# Fitting a helical minibinder to a colicin immunity protein

The surface this binder covers is a stretch of β-strands and flanking loops, where exposed hydrophobic side chains lie among acidic and basic ones. It belongs to a colicin immunity protein from the Rhizobium/Agrobacterium group, and the sequence may represent just one domain. The structures and binding outcomes described here are all computed, with none measured.

Target: MSIYGHWEVHVDAEDFFRMKRISITPDAAVEVCRLATERGLLISRIEGGLGDARGFESRLDCIWDGDDPPVDCHRMHQNNFHAATYVREKAGSHNAFVILAVPFDRTG

Starting binder, 84 residues: SREEVEYIKEKIGPAIEELLREHPGNPHVESLKRQYIRIRRIPRPSDEEVYNFFRLALLIMKEYAGGNRSVQEVARMVERYLAQ

A model of the two together, with the target as the first chain:
Amino acid sequence: MSIYGHWEVHVDAEDFFRMKRISITPDAAVEVCRLATERGLLISRIEGGLGDARGFESRLDCIWDGDDPPVDCHRMHQNNFHAATYVREKAGSHNAFVILAVPFDRTG
Amino acid sequence: SREEVEYIKEKIGPAIEELLREHPGNPHVESLKRQYIRIRRIPRPSDEEVYNFFRLALLIMKEYAGGNRSVQEVARMVERYLAQ
């Protein structure tokens, strides 16, 4: 199902922070989870799936829910570490990831 | 539009309850409910948050609707929104 608007998989983690509605490679997704902590962002959801030039299809066996903000910095770090671990575990069977990150101290 | 998003969210809630009733203990339907509660607590969710929630809702509703026409109808509504 390619109706989600993602046409190509981005290999550069920095594209995640500059662009919207993109998917990224497993290696880029791991790096996004690491960089998110440095940027004060809490990974709130990860969807893995199959991406190609036509789009991205999420797979039910690759959905991860993170903690709800607000959290403190320690919990943000733990959350984002678990997020990265999840991506690594799913990378063998999923070639693309979509990540939602939000400010760790967001109240609303 | 914000009005369209709120209308669709209003329809997704009952669809989730149908799915919970028909699939008790299903972790994907429970995940969708948690995400629904999360986005309802956000007064003005970003376009990205709405888009990602609707993608999740569509995926789960299509997988688990079965013959439930009310869930199928909501899924089509979400699908049309995402296709625009």
């Amino acid at each position: 199902m390619s109706i989600y608007g993602h046409w190509e998989v981005h290999v550069d983690a920095e594209d995640f922070f500059r662009m919207k509605r993109i998917s990224i490679t497993p290696d880029a997704a791991v790096e996004v989870c690491r960089l998110a902590t440095e940027r004060g962002l809490l990974i709130s959801r990860i969807e893995g799936g199959l991406g190609d030039a036509r789009g991205f299809e999420s797979r039910l066996d690759c959905i991860w829910d993170g903690d709800d903000p607000p959290v403190d910095c320690h919990r943000m770090h733990q959350n984002n570490f678990h997020a990265a671990t999840y991506v690594r575990e799913k990378a063998g069977s999923h070639n693309a990831f979509v990540i939602l990150a939000v400010p760790f101290d967001r109240t609303g | 539009s914000r009005e369209e998003v709120e209308y669709i969210k209003e329809k997704i809630g009952p669809a989730i309850e149908e799915l919970l009733r028909e699939h008790p203990g299903n972790p994907h339907v429970e995940s969708l409910k948690r995400q629904y509660i999360r986005i309802r607590r956000i007064p003005r969710p970003s376009d990205e948050e709405v888009y990602n929630f609707f993608r999740l809702a569509l995926l789960i509703m299509k997988e688990y609707a079965g013959g439930n026409r009310s869930v199928q109808e909501v899924a089509r509504m979400v699908e049309r929104y995402l296709a625009q």

In the starting model, binder helix 2 makes polar contacts around the target's D65 and D68, while helix 3 lies across target residues including R45, E47, L60 and L100. Each mutant is built from and compared with the baseline, the best design up to that point. Mutations always refer to the binder.

## Mutant 1: E63→R

In our computational screen, E63→R is predicted to leave binding about unchanged. Glutamate and arginine at this helix 3 position both pack against the target's L60. The contact probably uses the hydrocarbon stem that they share, making the terminal charge unimportant. E63 stays.

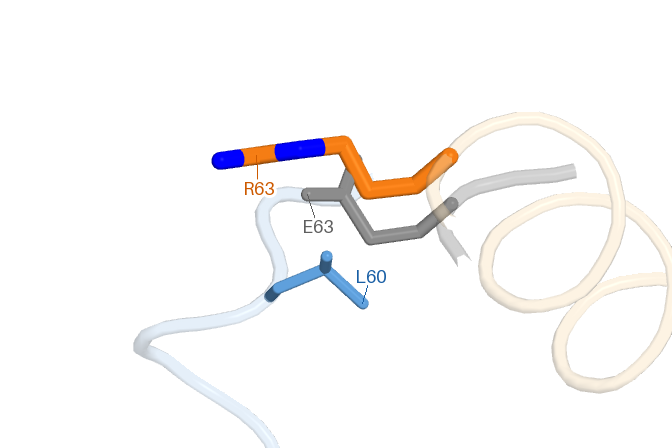
E63→R beside target L60, with the old side chain in gray, the new in orange and target residues in blue. Only one of the repeated predictions is pictured each time, with dashes for its possible hydrogen bonds; the description keeps to bonds found in a majority of the models.

## Mutant 2: D47→E/N52→D

After D47→E/N52→D, the binder is expected to bind as before. Both sites are in helix 3. Position 47 only grazes target R21 with either acid, and position 52 keeps its hydrogen bond to target R45. That bond uses the binder's backbone, so it can survive a side-chain change. Binder E48 also gains contact with target K20, but neither mutation is kept.

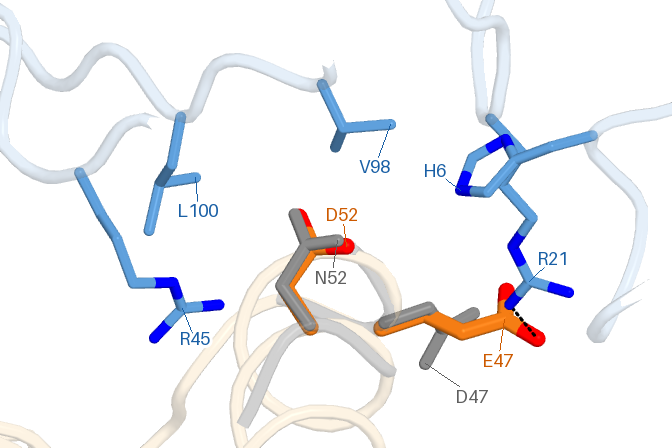
D47→E/N52→D with target H6, R21, R45, V98 and L100.

## Mutant 3: E49→D/L59→R

For the E49→D/L59→R mutant, predicted binding to the target deteriorates. In the baseline's helix 3, E49 packs against target L100 and forms a salt bridge with R106, while L59 rests on target L60. The mutant cannot be placed reliably on the target. Aspartate may be too short, or arginine too polar for a leucine pairing, but their effects cannot be separated. Both are discarded.

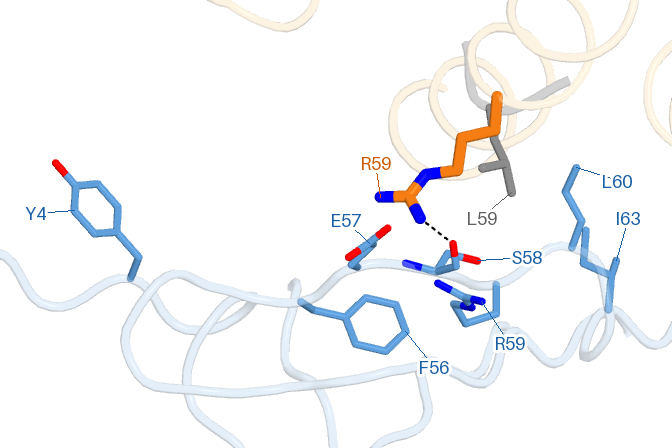
L59→R with target F56, S58, L60, I63 and neighboring residues.

## Mutant 4: L58→F

L58→F is predicted to be neutral for binding. The helix 3 leucine merely brushes target I3, whereas phenylalanine packs against target Y4, and binder R55 gains contact with target W7. Aromatic rings can pair well, but this one seems to add little, so L58 remains.

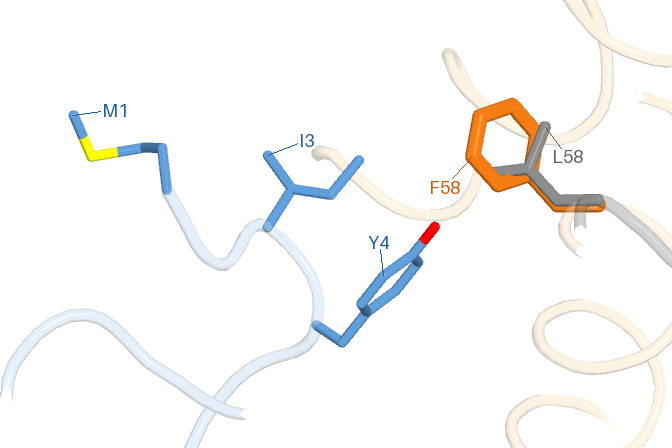
L58→F near target M1, I3 and Y4.

## Mutant 5: L58→W

The binder bearing L58→W is predicted to perform like the baseline. The larger ring reaches both I3 and Y4 of the target. Elsewhere, binder R38 packs against target D68 and binder E49 against target V102. With two aromatics giving the same result, extra bulk near the target's N-terminus appears tolerated but unrewarded. The baseline stands.

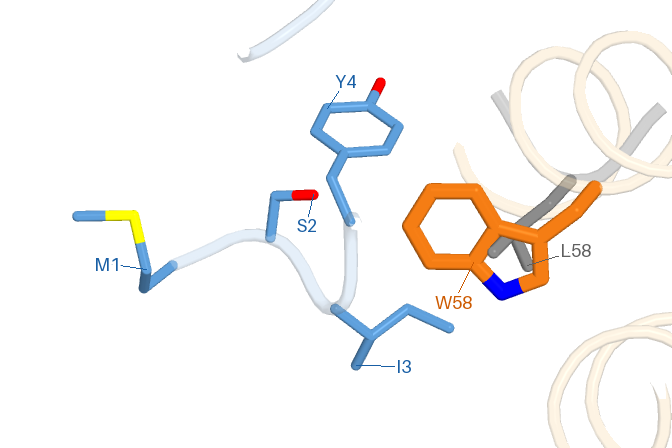
L58→W near target M1, S2, I3 and Y4.

## Mutant 6: R55→K

R55→K is predicted to weaken binding. From helix 3, R55 forms a salt bridge with target E47 and a hydrogen bond with S58; with lysine, the complex has no dependable modelled arrangement. Lysine keeps the charge but lacks the flat guanidinium group, which can donate hydrogen bonds in several directions. Charge alone seems insufficient, and R55 is retained.

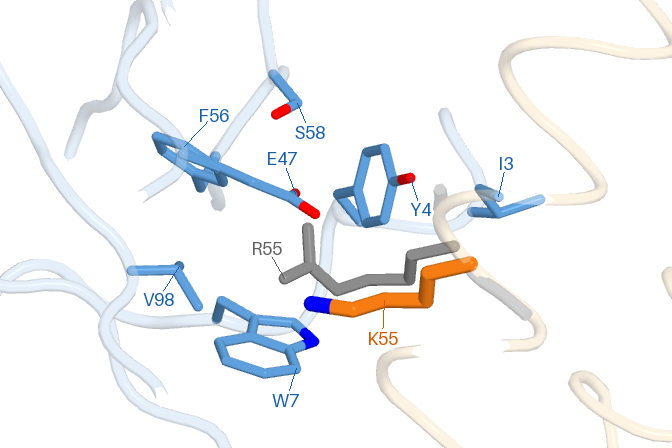
R55→K among target Y4, W7, E47, F56 and S58.

## Mutant 7: Q35→E/L82→D

After Q35→E/L82→D, the binder is predicted to bind more loosely. Q35 in helix 2 hydrogen-bonds to target R45 and D65, and L82 in helix 4 packs against target Y4. The mutant's position on the target is uncertain. Glutamate could repel D65, and aspartate removes a hydrophobic contact, so either might be responsible. Neither is kept.

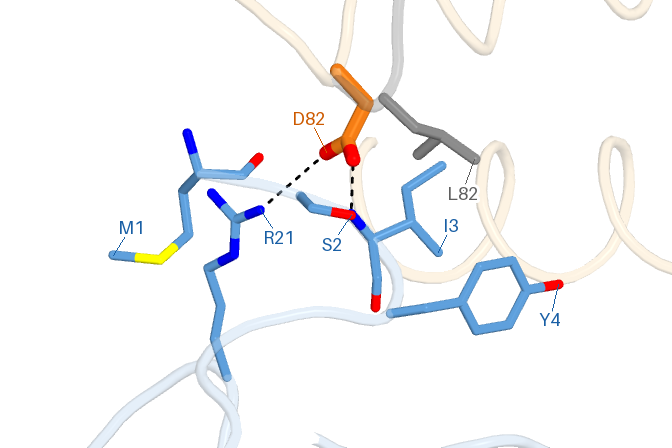
L82→D near target I3, Y4 and R21.

## Mutant 8: R55→Q

For the R55→Q mutant, computed binding deteriorates, and no reliable complex emerges. Glutamine can donate hydrogen bonds, but it is shorter than arginine and uncharged. Together with the lysine result, this suggests that engaging target E47 and S58 takes arginine's combination of reach, charge and geometry. R55 stays.

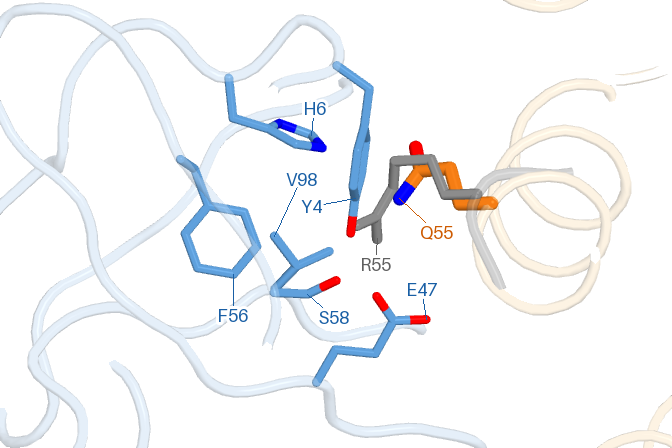
R55→Q with target Y4, E47, F56 and S58.

## Mutant 9: F53→Y

The predicted effect of F53→Y on binding is neutral. This helix 3 phenylalanine makes only glancing contact with target R45, and tyrosine makes no consistent target contact. Binder R55 picks up target W7, but the added hydroxyl apparently finds no partner on the target. The baseline is unchanged.

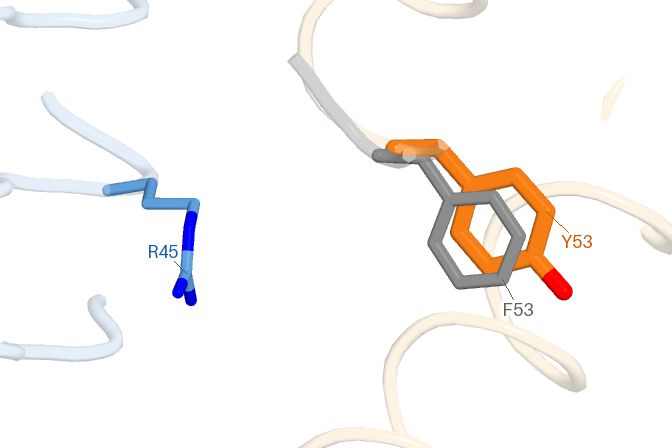
F53→Y beside target R45.

## Mutant 10: Y51→W

The binder bearing Y51→W is expected to match the baseline. In helix 3, Y51 packs against target Y4 and R21 and hydrogen-bonds to the Y4 backbone. Tryptophan gives up that bond, keeps the packing and adds target W7. Binder R38, E49 and N52 also gain packing against target D68, V102 and L100, respectively. The gains may just offset the lost bond, and Y51 remains.

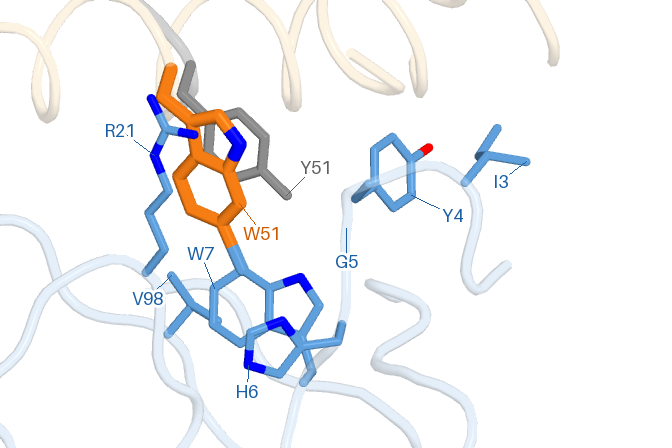
Y51→W among target Y4, W7, R21 and neighboring residues.

## Mutant 11: E48→P/E79→K

E48→P/E79→K is predicted to leave binding much as it was. E48 lightly touches target K20, R21 and L100, and proline keeps only the last of these. It sits at the start of helix 3, where proline is usually easiest to accommodate. In helix 4, E79 has no lasting target contact and lysine just reaches target I3. Binder N52 gains packing on target L100, but the pair is not adopted.

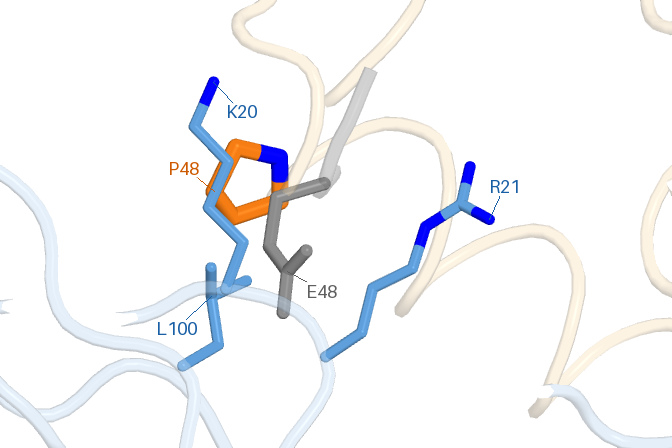
E48→P with target K20, R21 and L100.

## Mutant 12: R41→N

After R41→N, the binder is expected to bind as before. The salt bridge from this helix 2 position to target D68 disappears, leaving asparagine skimming target G108, while binder R55 gains a backbone hydrogen bond with target Y4. The lost bridge may be dispensable because binder R38 also pairs with D68 in the baseline. R41 stays.

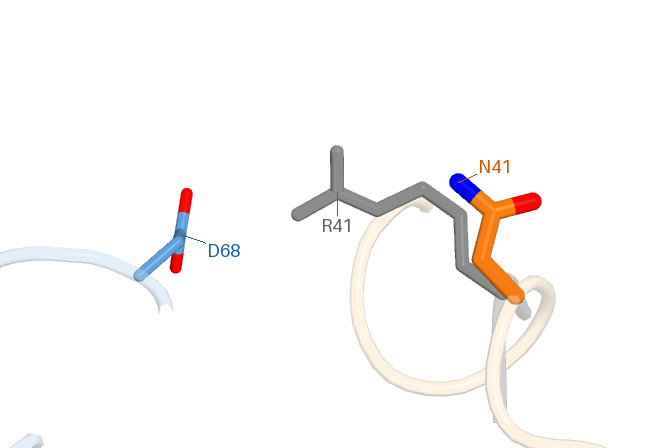
R41→N beside target D68.

## Mutant 13: S31→R/I42→L

For the S31→R/I42→L mutant, predicted binding improves by a large margin. S31 in helix 2 offers a hydrogen bond to target D65. Arginine forms a salt bridge with D65, packs against target I63 and hydrogen-bonds to its backbone, while binder R34 loses its own bridge to D65. In the loop after helix 2, I42 packs against target R106 and G108, whereas leucine only brushes R106.

Binder E48, E49 and N52 also gain packing against target K20, V102 and L100, respectively. Arginine's ability to engage an acid, a backbone carbonyl and a hydrophobic side chain together makes it the more plausible cause, although neither mutation is tested alone. Both enter the new baseline.

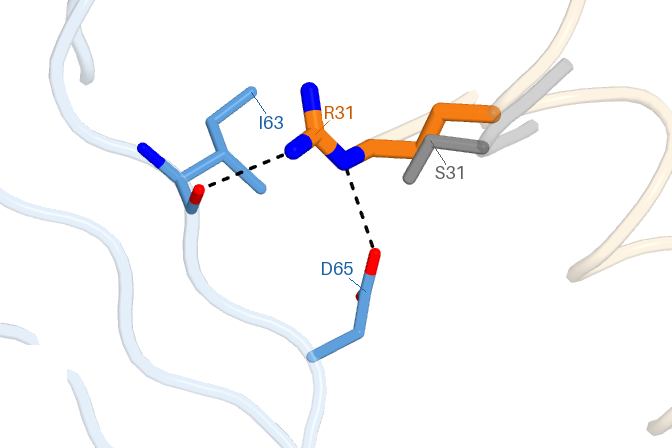
S31→R with target I63 and D65.

## Mutant 14: R31→Y/R55→W

R31→Y/R55→W is predicted to be strongly destabilizing for binding. In the baseline, R31 engages target I63 and D65, and R55 engages target E47 and S58 while packing on Y4. Neither aromatic can form a salt bridge, and the mutant has no well-defined placement. Earlier results suggest that losing R55 is harmful by itself, so the cost of Y31 is unknown. Both arginines stay.

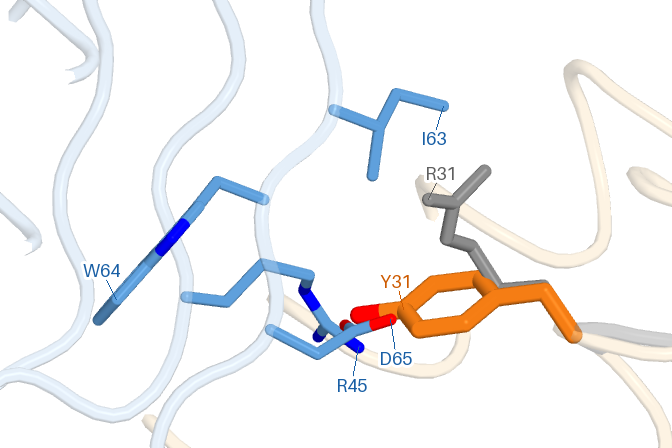
R31→Y, with the mutant laid onto the baseline's pose, near target R45, I63, W64 and D65.

## Mutant 15: F53→W/Y64→H

The binder bearing F53→W/Y64→H is predicted to underperform the baseline. Both mutations lie in helix 3. Tryptophan, like phenylalanine, hardly reaches target R45. Y64 packs against target L60, but the smaller, more polar histidine only grazes it. Reduced cover over L60 could explain the decline, though strain from the bulky tryptophan cannot be excluded. Neither is kept.

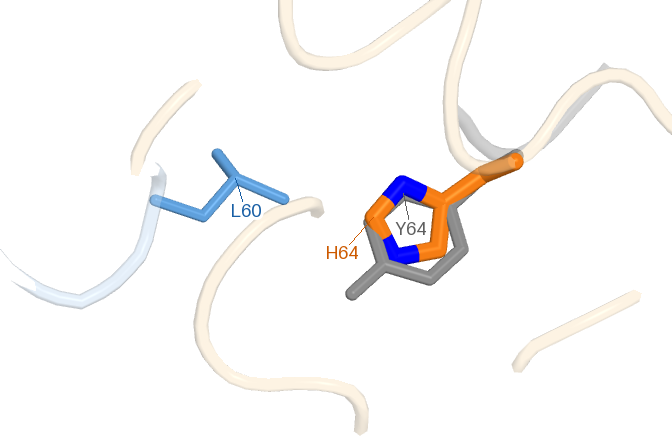
Y64→H beside target L60.

## Mutant 16: N52→F

In our computational screen, N52→F is predicted to strengthen binding. Asparagine in helix 3 packs against target L100 and makes a backbone hydrogen bond to R45. Phenylalanine preserves the bond and packs against R45, V98, I99 and L100, while binder E48 gains packing on target R21. The ring probably buries a hydrophobic patch that small polar side chains, whether asparagine or aspartate, leave largely uncovered. This mutant becomes the baseline.

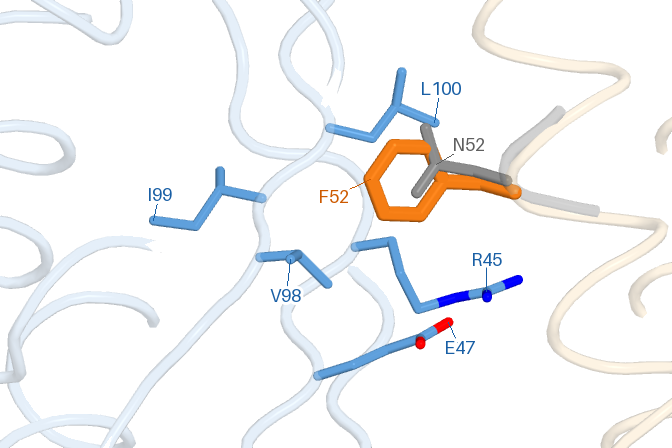
N52→F among target R45, E47, V98, I99 and L100.

## Mutant 17: E49→K

After E49→K, the binder is predicted to bind as before. In helix 3, E49 packs against target V102 and forms a salt bridge with R106. Lysine instead pairs with target D68, and binder P43 loses contact with target G108. With target charges of both signs within reach, one salt bridge apparently substitutes for the other. E49 is retained.

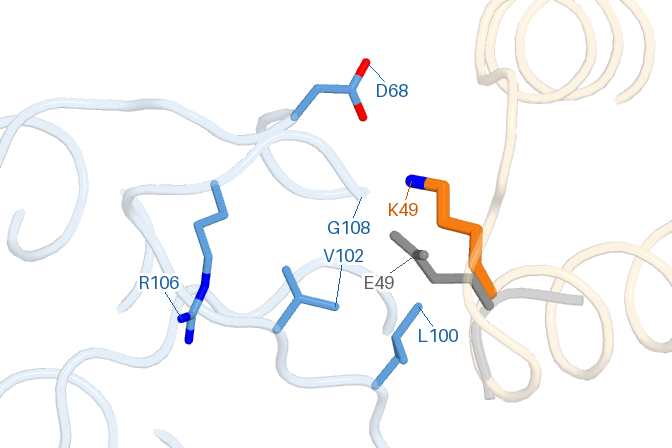
E49→K with target D68, L100, V102, R106 and G108.

## What the target wants from a binder

The best design carries S31→R/I42→L/N52→F. It is predicted to bind far better than the starting design, with a confidently modelled interface.

Final binder: SREEVEYIKEKIGPAIEELLREHPGNPHVERLKRQYIRIRRLPRPSDEEVYFFFRLALLIMKEYAGGNRSVQEVARMVERYLAQ

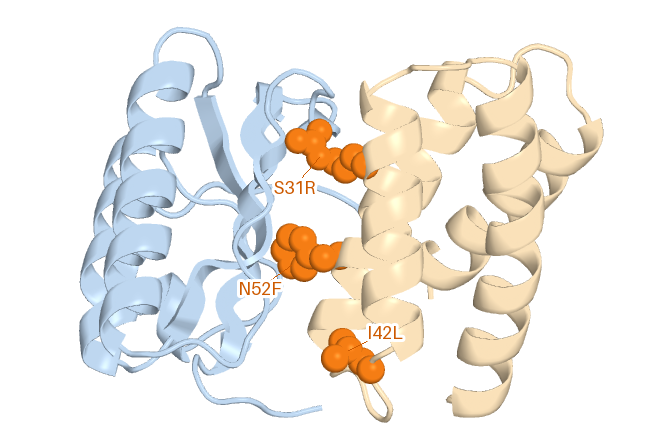
The final complex, with the target in pale blue, the binder in pale orange and side chains that differ from the start as orange spheres.

The predictions favor arginine at binder position 55, facing target E47 and S58, and phenylalanine at 52, covering the target's V98–L100 strand and R45. They also favor R31 against target I63 and D65, with the caveat that it arrives together with L42. Around these, binder R38 pairs with target D68, E48 with R21 and E49 with R106, while binder L56, L59 and Y64 cover target I63 and L60.

The modelled interface tolerates charge reversal at binder positions 49 and 63, loss of the bridge at 41, and larger aromatics at 51 and 58, without clear benefit from any of them. The clearest thing to avoid is replacing R55, even with lysine. On the weaker evidence of double mutants, the predictions also discourage acids at 35 and 82 and more polar residues at 59 and 64, where the binder meets target L60.